# Fitting a nanobody to an IS30 family transposase

The starting design is a 118-residue nanobody that sits against a largely helical face of an IS30 family transposase, touching it with all three binding loops, or CDRs. Every structure and binding outcome described here is computed, not measured.

Target sequence, possibly a single domain of the protein: MSAIGHWEGELIIGARNQSAALTLVERSSGLQLAYQLPNDYQADRVIEVLVRWLQDTPAEMCQSLTWDRGTEMAHWEVLANGWGLPVFFCDPHAPWQRPKNENSNRQLRFWFPKGTDLRDYSQADYDHACGVLNAQPRRQYGLQSAGERYAGALACADR

Starting nanobody: EVQLVESGGGLVQPGGSLRLSCAASGYTFSTYTEGWYRQAPGKGREFVAAILYRGLAGYADSVKGRFTISRDNSKNTVYLQMNSLRAEDTAVYYCAAIGSRVSVYTYWGQGTQVTVSS

Predicted structure:
Amino acid sequence: MSAIGHWEGELIIGARNQSAALTLVERSSGLQLAYQLPNDYQADRVIEVLVRWLQDTPAEMCQSLTWDRGTEMAHWEVLANGWGLPVFFCDPHAPWQRPKNENSNRQLRFWFPKGTDLRDYSQADYDHACGVLNAQPRRQYGLQSAGERYAGALACADR
Amino acid sequence: EVQLVESGGGLVQPGGSLRLSCAASGYTFSTYTEGWYRQAPGKGREFVAAILYRGLAGYADSVKGRFTISRDNSKNTVYLQMNSLRAEDTAVYYCAAIGSRVSVYTYWGQGTQVTVSS
């Protein structure tokens, strides 16, 4: 049994700091999600995407969100007070506390390189790239994929 | 029912070439990501290449510049052109149909053997 529903979130930044994509990693499984931010990545747009993520995610998988600090999360209280989701902010001097997020972001950059405008990729592009990442057998998980671990954890939560 | 059938494997000398094919049926091919994975004896299955539904391709570092993935949506077929083969490329190669986002429903073929030997 593992603690499910604890997510780590951050933005990955596109060319000339003009664009971003919102990334989320479920900590127990390693499942990666990514979201288009088509206009800008100010706090209003970030919170709109996070509310959609909550609406689309099973309640058992909505236990907490940890975010790297930034002004893009200025509206974090919408999640905490409006949706009952605890939000935590990382210690900026402890990057080793988020090694899964670092690896997942490197792999996402494989499909969406630095120097590109991240607004030019559709949500379907992000979904399919995440599908490849989430299907990858991982030696640290006994050759299970993150997708398999996520589905197994969710099925166990239903009992 | 989803079926993925690989072909084109065989024995080849170092430096040689092979082209693998994977014929797909039982799903809407044009909306899936297609991938190739390989498994050497005593090792886990590892990523080789994938091609997204609209044609963006990605490769493992070990095969970049030597392997090319492509797809033909009119024939429901994905290909892997393997050039400059090395002994370390010896493995069973598997075709995969990969779902978006969570990928709970990844489908696998039965595999085709590629052996690179003098």

Numbering runs sequentially along each chain rather than by an antibody scheme. CDR1 meets the target helix carrying His128 and Val132, while CDR2 spans from that helix to the target's Trp111. CDR3 lies along the same helix and reaches the target's strand residues Leu31, Leu33 and Tyr35. Each variant is built on the running best, initially this design, and its mutations are carried forward only if it improves on it.

## CDR2 and CDR3 along the helix

If we mutate alanine 57 to aspartate, glycine 58 to tyrosine, isoleucine 98 to valine and serine 100 to threonine, should we expect a better binder? The first two graze the target's Trp111, Ile98 rests on target Gly131 and Val132, and Ser100 lies against target Asp127 and His128.

Prediction: No, expect a large decline. The variant has no reliable modelled placement on the target, and the blame cannot be divided among four mutations.

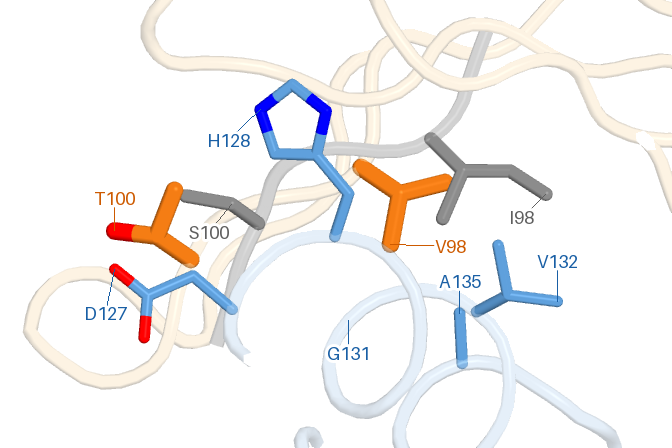
Isoleucine 98 to valine and serine 100 to threonine, with old side chains in gray, new ones in orange, and target residues including His128 and Val132 in blue. Each close-up shows one of several predicted models, with close polar atoms joined by dashes; the description keeps to bonds found in a majority of the models.

What is the expected affinity change for glycine 99 to valine? This CDR3 glycine only brushes the target's Gly131.

Prediction: A decrease, with no dependable bound structure. Glycine allows backbone shapes that branched valine resists, so the loop may need that freedom or lack room for a side chain.

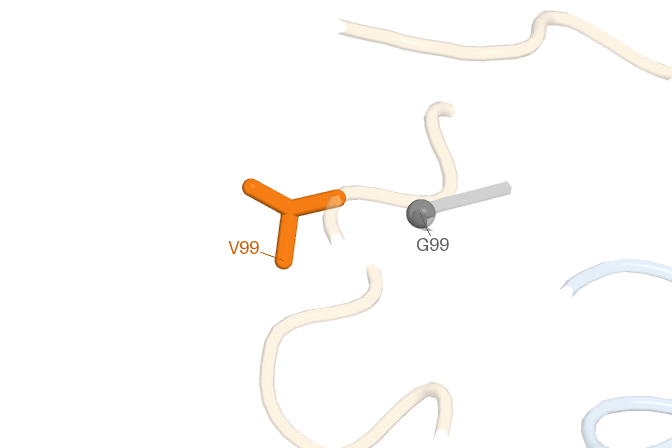
Glycine 99 to valine, with no target residue near enough to draw.

The binder's Tyr53 leans on target Ala124 and His128. Would mutating tyrosine 53 to glutamate strengthen predicted binding?

Prediction: No, binding should stay about the same. Glutamate keeps the contact with His128 and gives up Ala124, suggesting that the aromatic ring contributes little. Tyrosine stays in the running best.

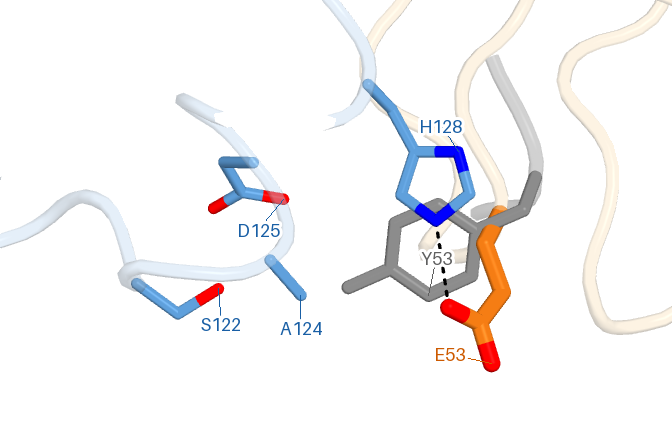
Tyrosine 53 to glutamate, beside target Ser122, Ala124, Asp125 and His128.

Is a variant with tyrosine 53 to aspartate and isoleucine 98 to glycine at least as good as the running best? The tyrosine touches target Ala124 and His128, and the isoleucine covers Gly131 and Val132 farther along the target.

Prediction: No, it falls far short, and no convincing complex emerges. Removing isoleucine's hydrophobic bulk could leave a hollow against the helix, though the aspartate may also contribute.

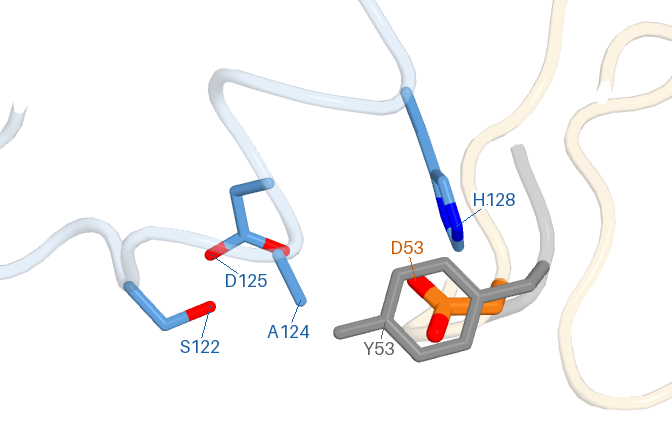
Tyrosine 53 to aspartate, near target Ala124, Asp125 and His128.

Should we expect improvement from threonine 33 to valine, tyrosine 53 to glutamine, arginine 101 to lysine and valine 102 to alanine? Thr33 hydrogen-bonds to target His128, which Tyr53 also touches. Arg101 forms a salt bridge with target Asp127 and a hydrogen bond to target Tyr35, while Val102 meets target Leu31.

Prediction: No, expect a steep decline, with the binding position left uncertain. Even conservative swaps remove chemistry: valine lacks threonine's hydroxyl, and lysine lacks arginine's flat, hydrogen-bonding guanidinium group. Either loss might matter, but neither is tested alone here.

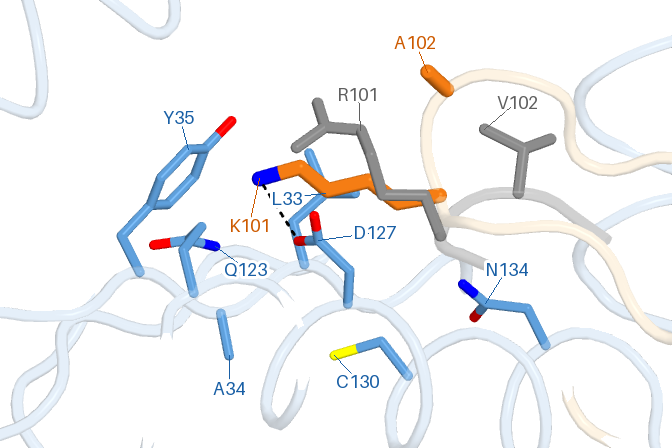
Arginine 101 to lysine and valine 102 to alanine, with target residues including Leu33, Tyr35 and Asp127.

## CDR2 near the target's Asp125

The binder's Arg54 makes a salt bridge with target Asp125. What affinity change is expected from arginine 54 to glycine?

Prediction: An increase, making this the running best. Gly54 hardly reaches Asp125, and the binder's Leu56 gains a contact with target Tyr121. Binder Tyr53 lets go of target Ala124, and binder Ile98 of target Gly131. An exposed salt bridge can be worth little, and glycine may let the loop settle more comfortably, though the contacts alone do not explain the gain.

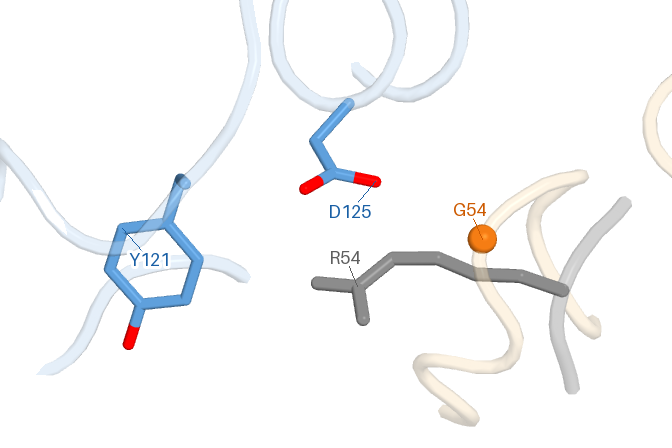
Arginine 54 to glycine, beside target Tyr121 and Asp125.

If the binder carried glycine 54 to aspartate and glycine 58 to arginine, would its modelled binding get stronger? Gly54 sits at the edge of target Asp125, and Gly58 skims target Phe110 and Trp111.

Prediction: No, it should weaken sharply, and the model finds no trustworthy fit. The new aspartate could repel Asp125, while arginine could crowd the aromatic pair.

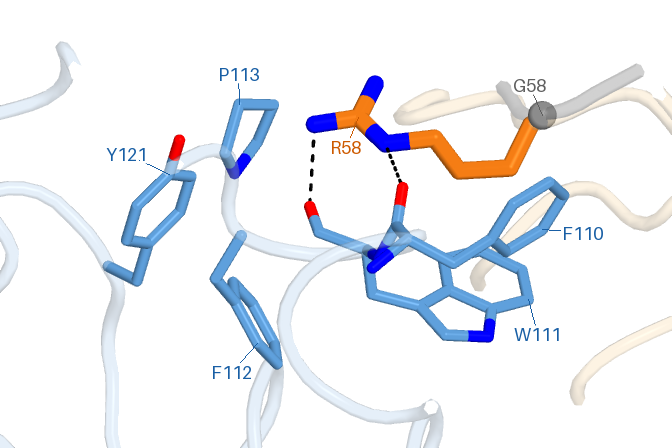
Glycine 58 to arginine, with target residues including Phe110, Trp111 and Phe112.

## CDR3 between strand and helix, and the neighbors of target His128

Does a variant with arginine 101 to asparagine and serine 103 to glycine at least match the running best? Besides its side-chain bonds, Arg101 lies on target Leu33 and uses its backbone to hydrogen-bond with target Asp127 and Asn134. Ser103 hydrogen-bonds to the backbone of target Gly131.

Prediction: No, it misses by a wide margin and has no well-defined bound position. Asparagine may be too short to span helix and strand as arginine does, and an extra glycine may loosen the loop.

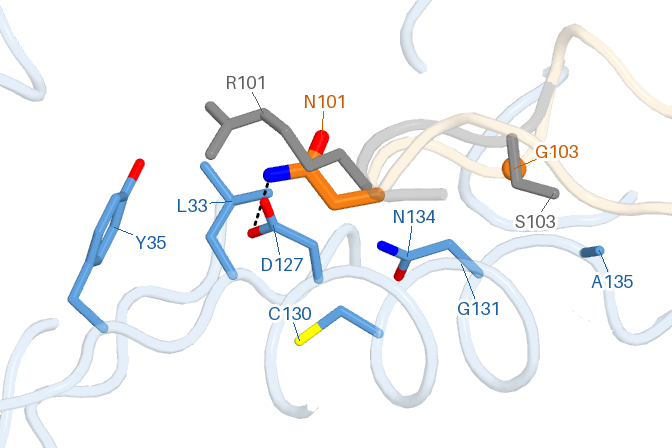
Arginine 101 to asparagine and serine 103 to glycine, near target Tyr35, Asp127, Gly131 and Asn134.

Should arginine 101 to phenylalanine, on its own, improve the binder? This puts a ring where arginine meets target Leu33, Tyr35 and Asp127.

Prediction: No, expect a large drop, again without a credible complex. Phenylalanine offers bulk but no charge or side-chain hydrogen bonds, which suggests that this site needs arginine's polar tip.

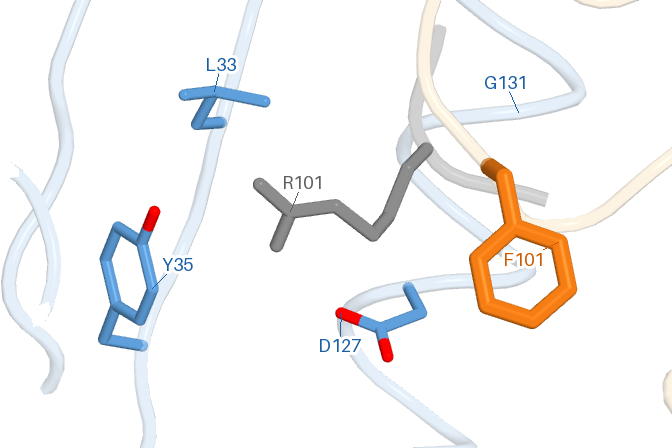
Arginine 101 to phenylalanine, among target Leu33, Tyr35, Asp127 and Gly131.

How is affinity expected to change with tyrosine 53 to proline and serine 103 to alanine? In the running best, Tyr53 only grazes target His128, while Ser103 sits on target Gly131 and bonds to its backbone.

Prediction: It increases, and both mutations carry forward. Pro53 rests against His128, and Ala103 stays on Gly131 without the hydrogen bond. The nanobody's framework also gains contacts: its Phe47 meets target Trp111 and Val132, and its Arg45 makes a backbone hydrogen bond with target Gln136. Proline may stiffen CDR2 in a useful shape and alanine may suit the close approach to the helix, but their effects cannot be separated here.

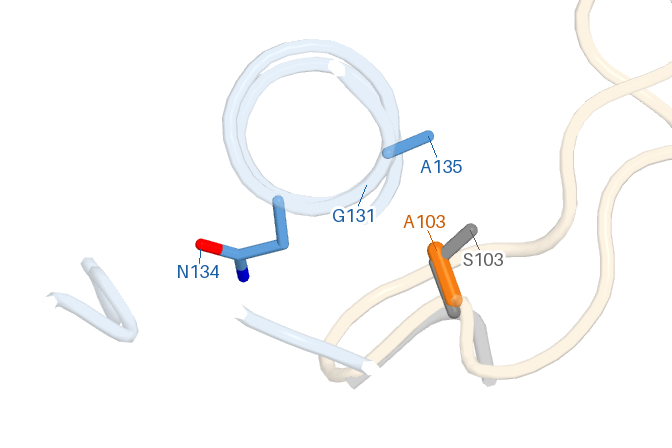
Serine 103 to alanine, beside target Gly131, Asn134 and Ala135.

Would predicted binding strengthen with threonine 33 to serine, valine 104 to leucine, tyrosine 105 to leucine and threonine 106 to valine? Thr33 bonds to target His128 and touches target Val132. Val104 meets target Ala151, Tyr105 has no lasting partner, and Thr106 brushes target Ala135.

Prediction: Yes, it should get stronger, and all four join the running best. Ser33 keeps the hydrogen bond, Val106 settles onto Ala135, and binder Ala50 gains a backbone hydrogen bond with target Trp111. Leu104 only skims Ala151, Leu105 still lacks a steady contact, and a salt bridge between binder Asp61 and target Arg106 disappears. Nonpolar valine against alanine is a plausible benefit, though no single mutation can take the credit.

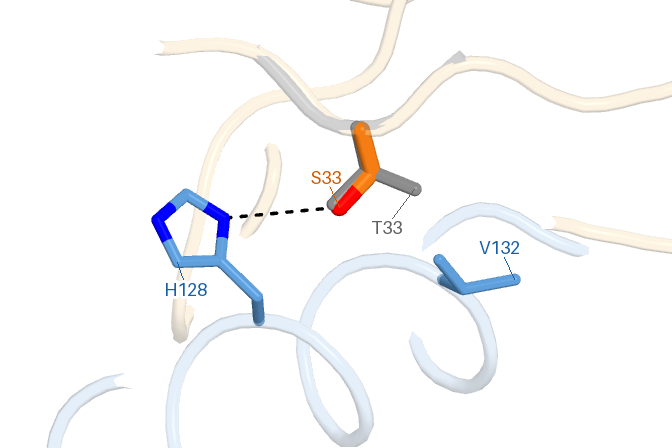
Threonine 33 to serine, next to target His128 and Val132.

## The aromatic patch and the adjoining helix

We need a binder at least as good as the running best: does glycine 58 to aspartate with serine 100 to lysine clear that bar? Gly58 lightly touches target Phe110 and Trp111, and Ser100 lies on target Asp127 and His128.

Prediction: No, it falls far below. Lys100 keeps serine's partners and Asp58 presses on Trp111, but binder Phe47 loses both aromatic residues and binder Arg45 loses its bond to target Gln136. A side chain at position 58 may push the framework away.

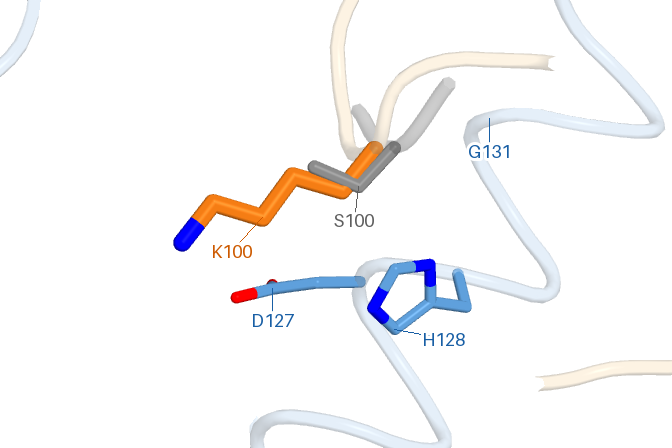
Serine 100 to lysine, with target Asp127, His128 and Gly131.

If we introduce only serine 100 to asparagine, at that same contact with target Asp127 and His128, should the binder improve?

Prediction: No, expect no meaningful change, so serine stays. Asn100 merely grazes target Gly131, and binder Arg101 loses its backbone bond to Asp127. Meanwhile, binder Tyr37 gains contacts with target Val132 and Gln136, so framework gains may offset losses in CDR3.

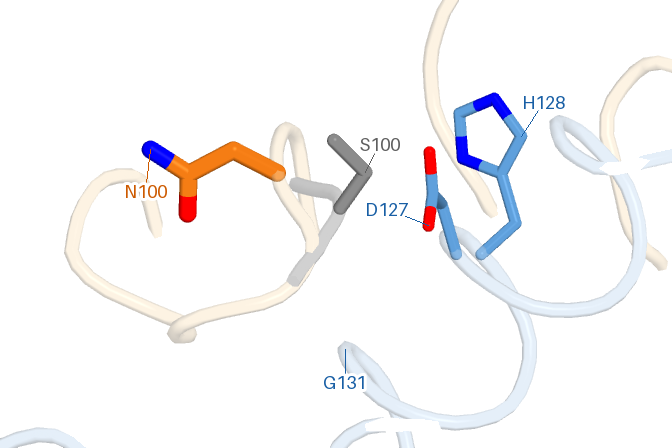
Serine 100 to asparagine, with target Asp127, His128 and Gly131.

The binder's Pro53 rests on target His128. What is the expected affinity change for proline 53 to serine?

Prediction: A decrease. Serine still touches His128, but binder Phe47 and Ala50 lose their respective packing and hydrogen bond with target Trp111. Since the local contact survives, proline's value probably lies in how it shapes the loop.

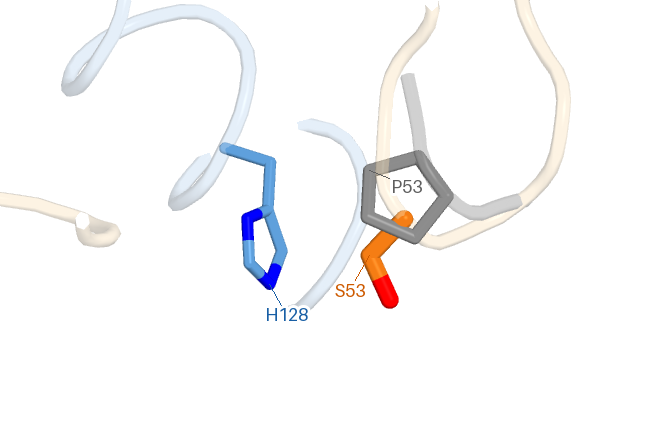
Proline 53 to serine, beside target His128.

Would glycine 58 to lysine alone give stronger modelled binding? The glycine makes only glancing contact with target Phe110 and Trp111.

Prediction: No, binding should weaken greatly. Lysine lies against both aromatic residues, yet binder Phe47 comes off Trp111, and the hydrogen bonds from binder Ser33 to target His128 and from binder Arg45 to target Gln136 vanish. The added side chain seems to buy local contact at the expense of the wider fit.

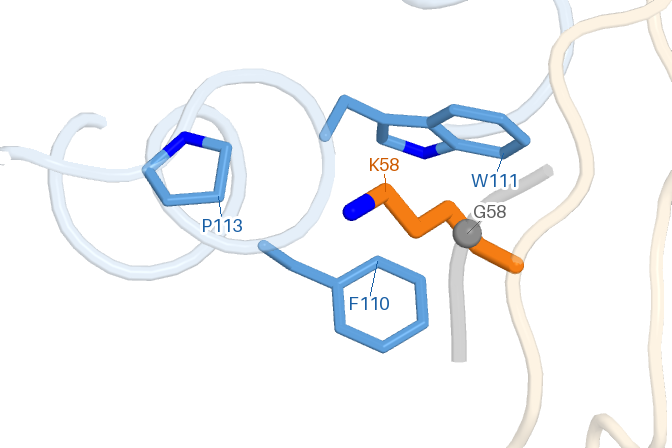
Glycine 58 to lysine, near target Phe110, Trp111 and Pro113.

Can a variant with glycine 58 to phenylalanine, tyrosine 59 to valine, serine 100 to lysine and arginine 101 to asparagine equal the running best? Gly58 and Tyr59 both brush target Phe110, Ser100 meets target Asp127 and His128, and Arg101 links that helix to target Leu33 and Tyr35.

Prediction: No, it falls far short. Phe58 contacts target Phe110 and Trp111 while binder Phe47 loses them. Val59 has no steady partner, and Lys100 keeps serine's. Asn101 retains the backbone bonds but not the hydrogen bond to Tyr35. Crowding at position 58 and lost reach at 101 are both plausible causes.

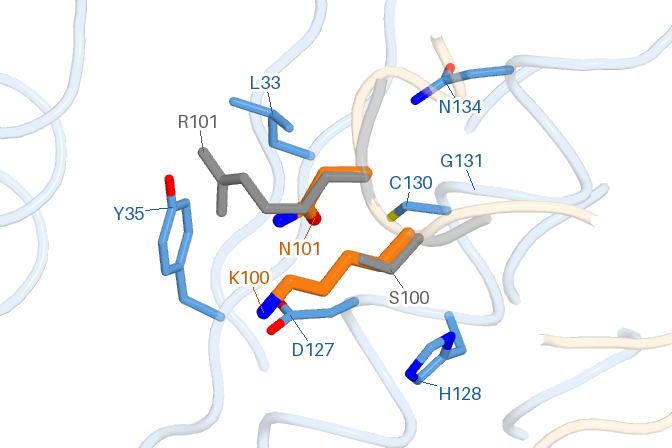
Arginine 101 to asparagine and serine 100 to lysine, with target residues including Leu33, Tyr35, Asp127 and His128.

Should we expect a gain from leucine 52 to asparagine and glycine 99 to tryptophan? Leu52 nestles among target Trp111, Asp125, His128 and Ala129, while Gly99 just reaches target Gly131.

Prediction: No, expect a large decline. Asn52 hydrogen-bonds to Asp125 and still touches His128, but leaves Trp111 and Ala129, and Trp99 finds no stable contact. The new polar bond probably cannot replace leucine's hydrophobic fit, although losing Gly99 could also be responsible, as the earlier valine variant suggests.

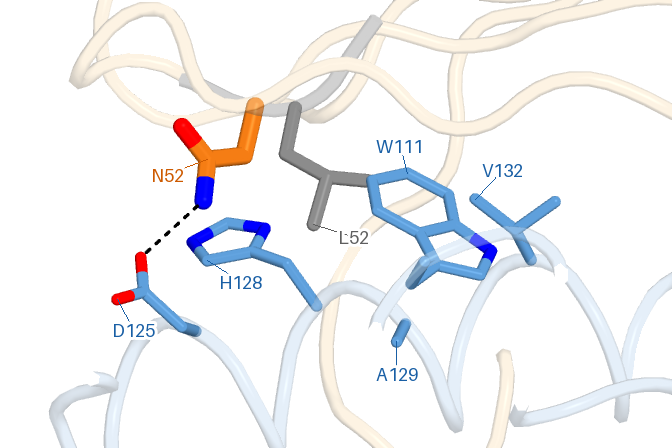
Leucine 52 to asparagine, among target Trp111, Asp125, His128, Ala129 and Val132.

## What this target wants from a binder

The overall best design carries serine 33, proline 53, glycine 54, alanine 103, leucine 104, leucine 105 and valine 106, and is predicted to be a far better binder than the start, with a confidently modelled interface.

Its sequence: EVQLVESGGGLVQPGGSLRLSCAASGYTFSTYSEGWYRQAPGKGREFVAAILPGGLAGYADSVKGRFTISRDNSKNTVYLQMNSLRAEDTAVYYCAAIGSRVALLVYWGQGTQVTVSS

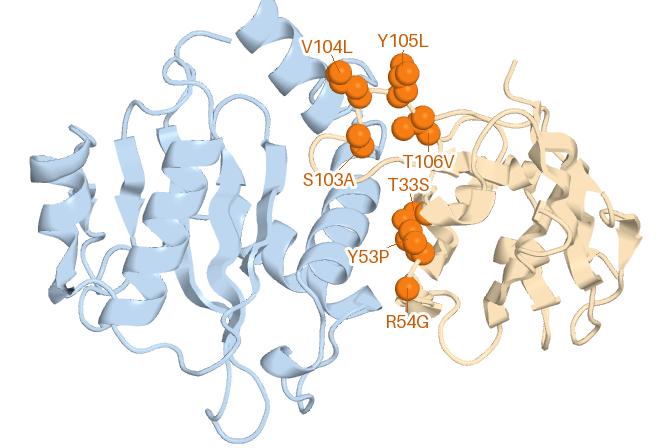
The whole final complex, with the target in pale blue, the binder in pale orange and side chains that differ from the start as orange spheres.

The predictions favor hydrophobic cover for the target's aromatic patch and neighboring helix. Binder Phe47 and Leu52 share target Trp111, binder Leu56 meets target Phe112 and Tyr121, and binder Ile98, Ala103 and Val106 gather around target Ala135. Among the polar contacts, they favor the long arginine at binder position 101, which reaches target Tyr35, and the best designs keep a small hydroxyl side chain at 33 for target His128.

Loop shape appears to matter as well: the predictions prefer proline at binder position 53 and glycine at 54, 58 and 99, while position 100 accepts serine or asparagine. They argue against replacing Arg101, against adding a side chain at 58 or 99 and, less certainly, against stripping hydrophobic bulk from 52 or 98. A new local contact looks like a poor trade whenever the binder's Phe47 leaves the target's Trp111.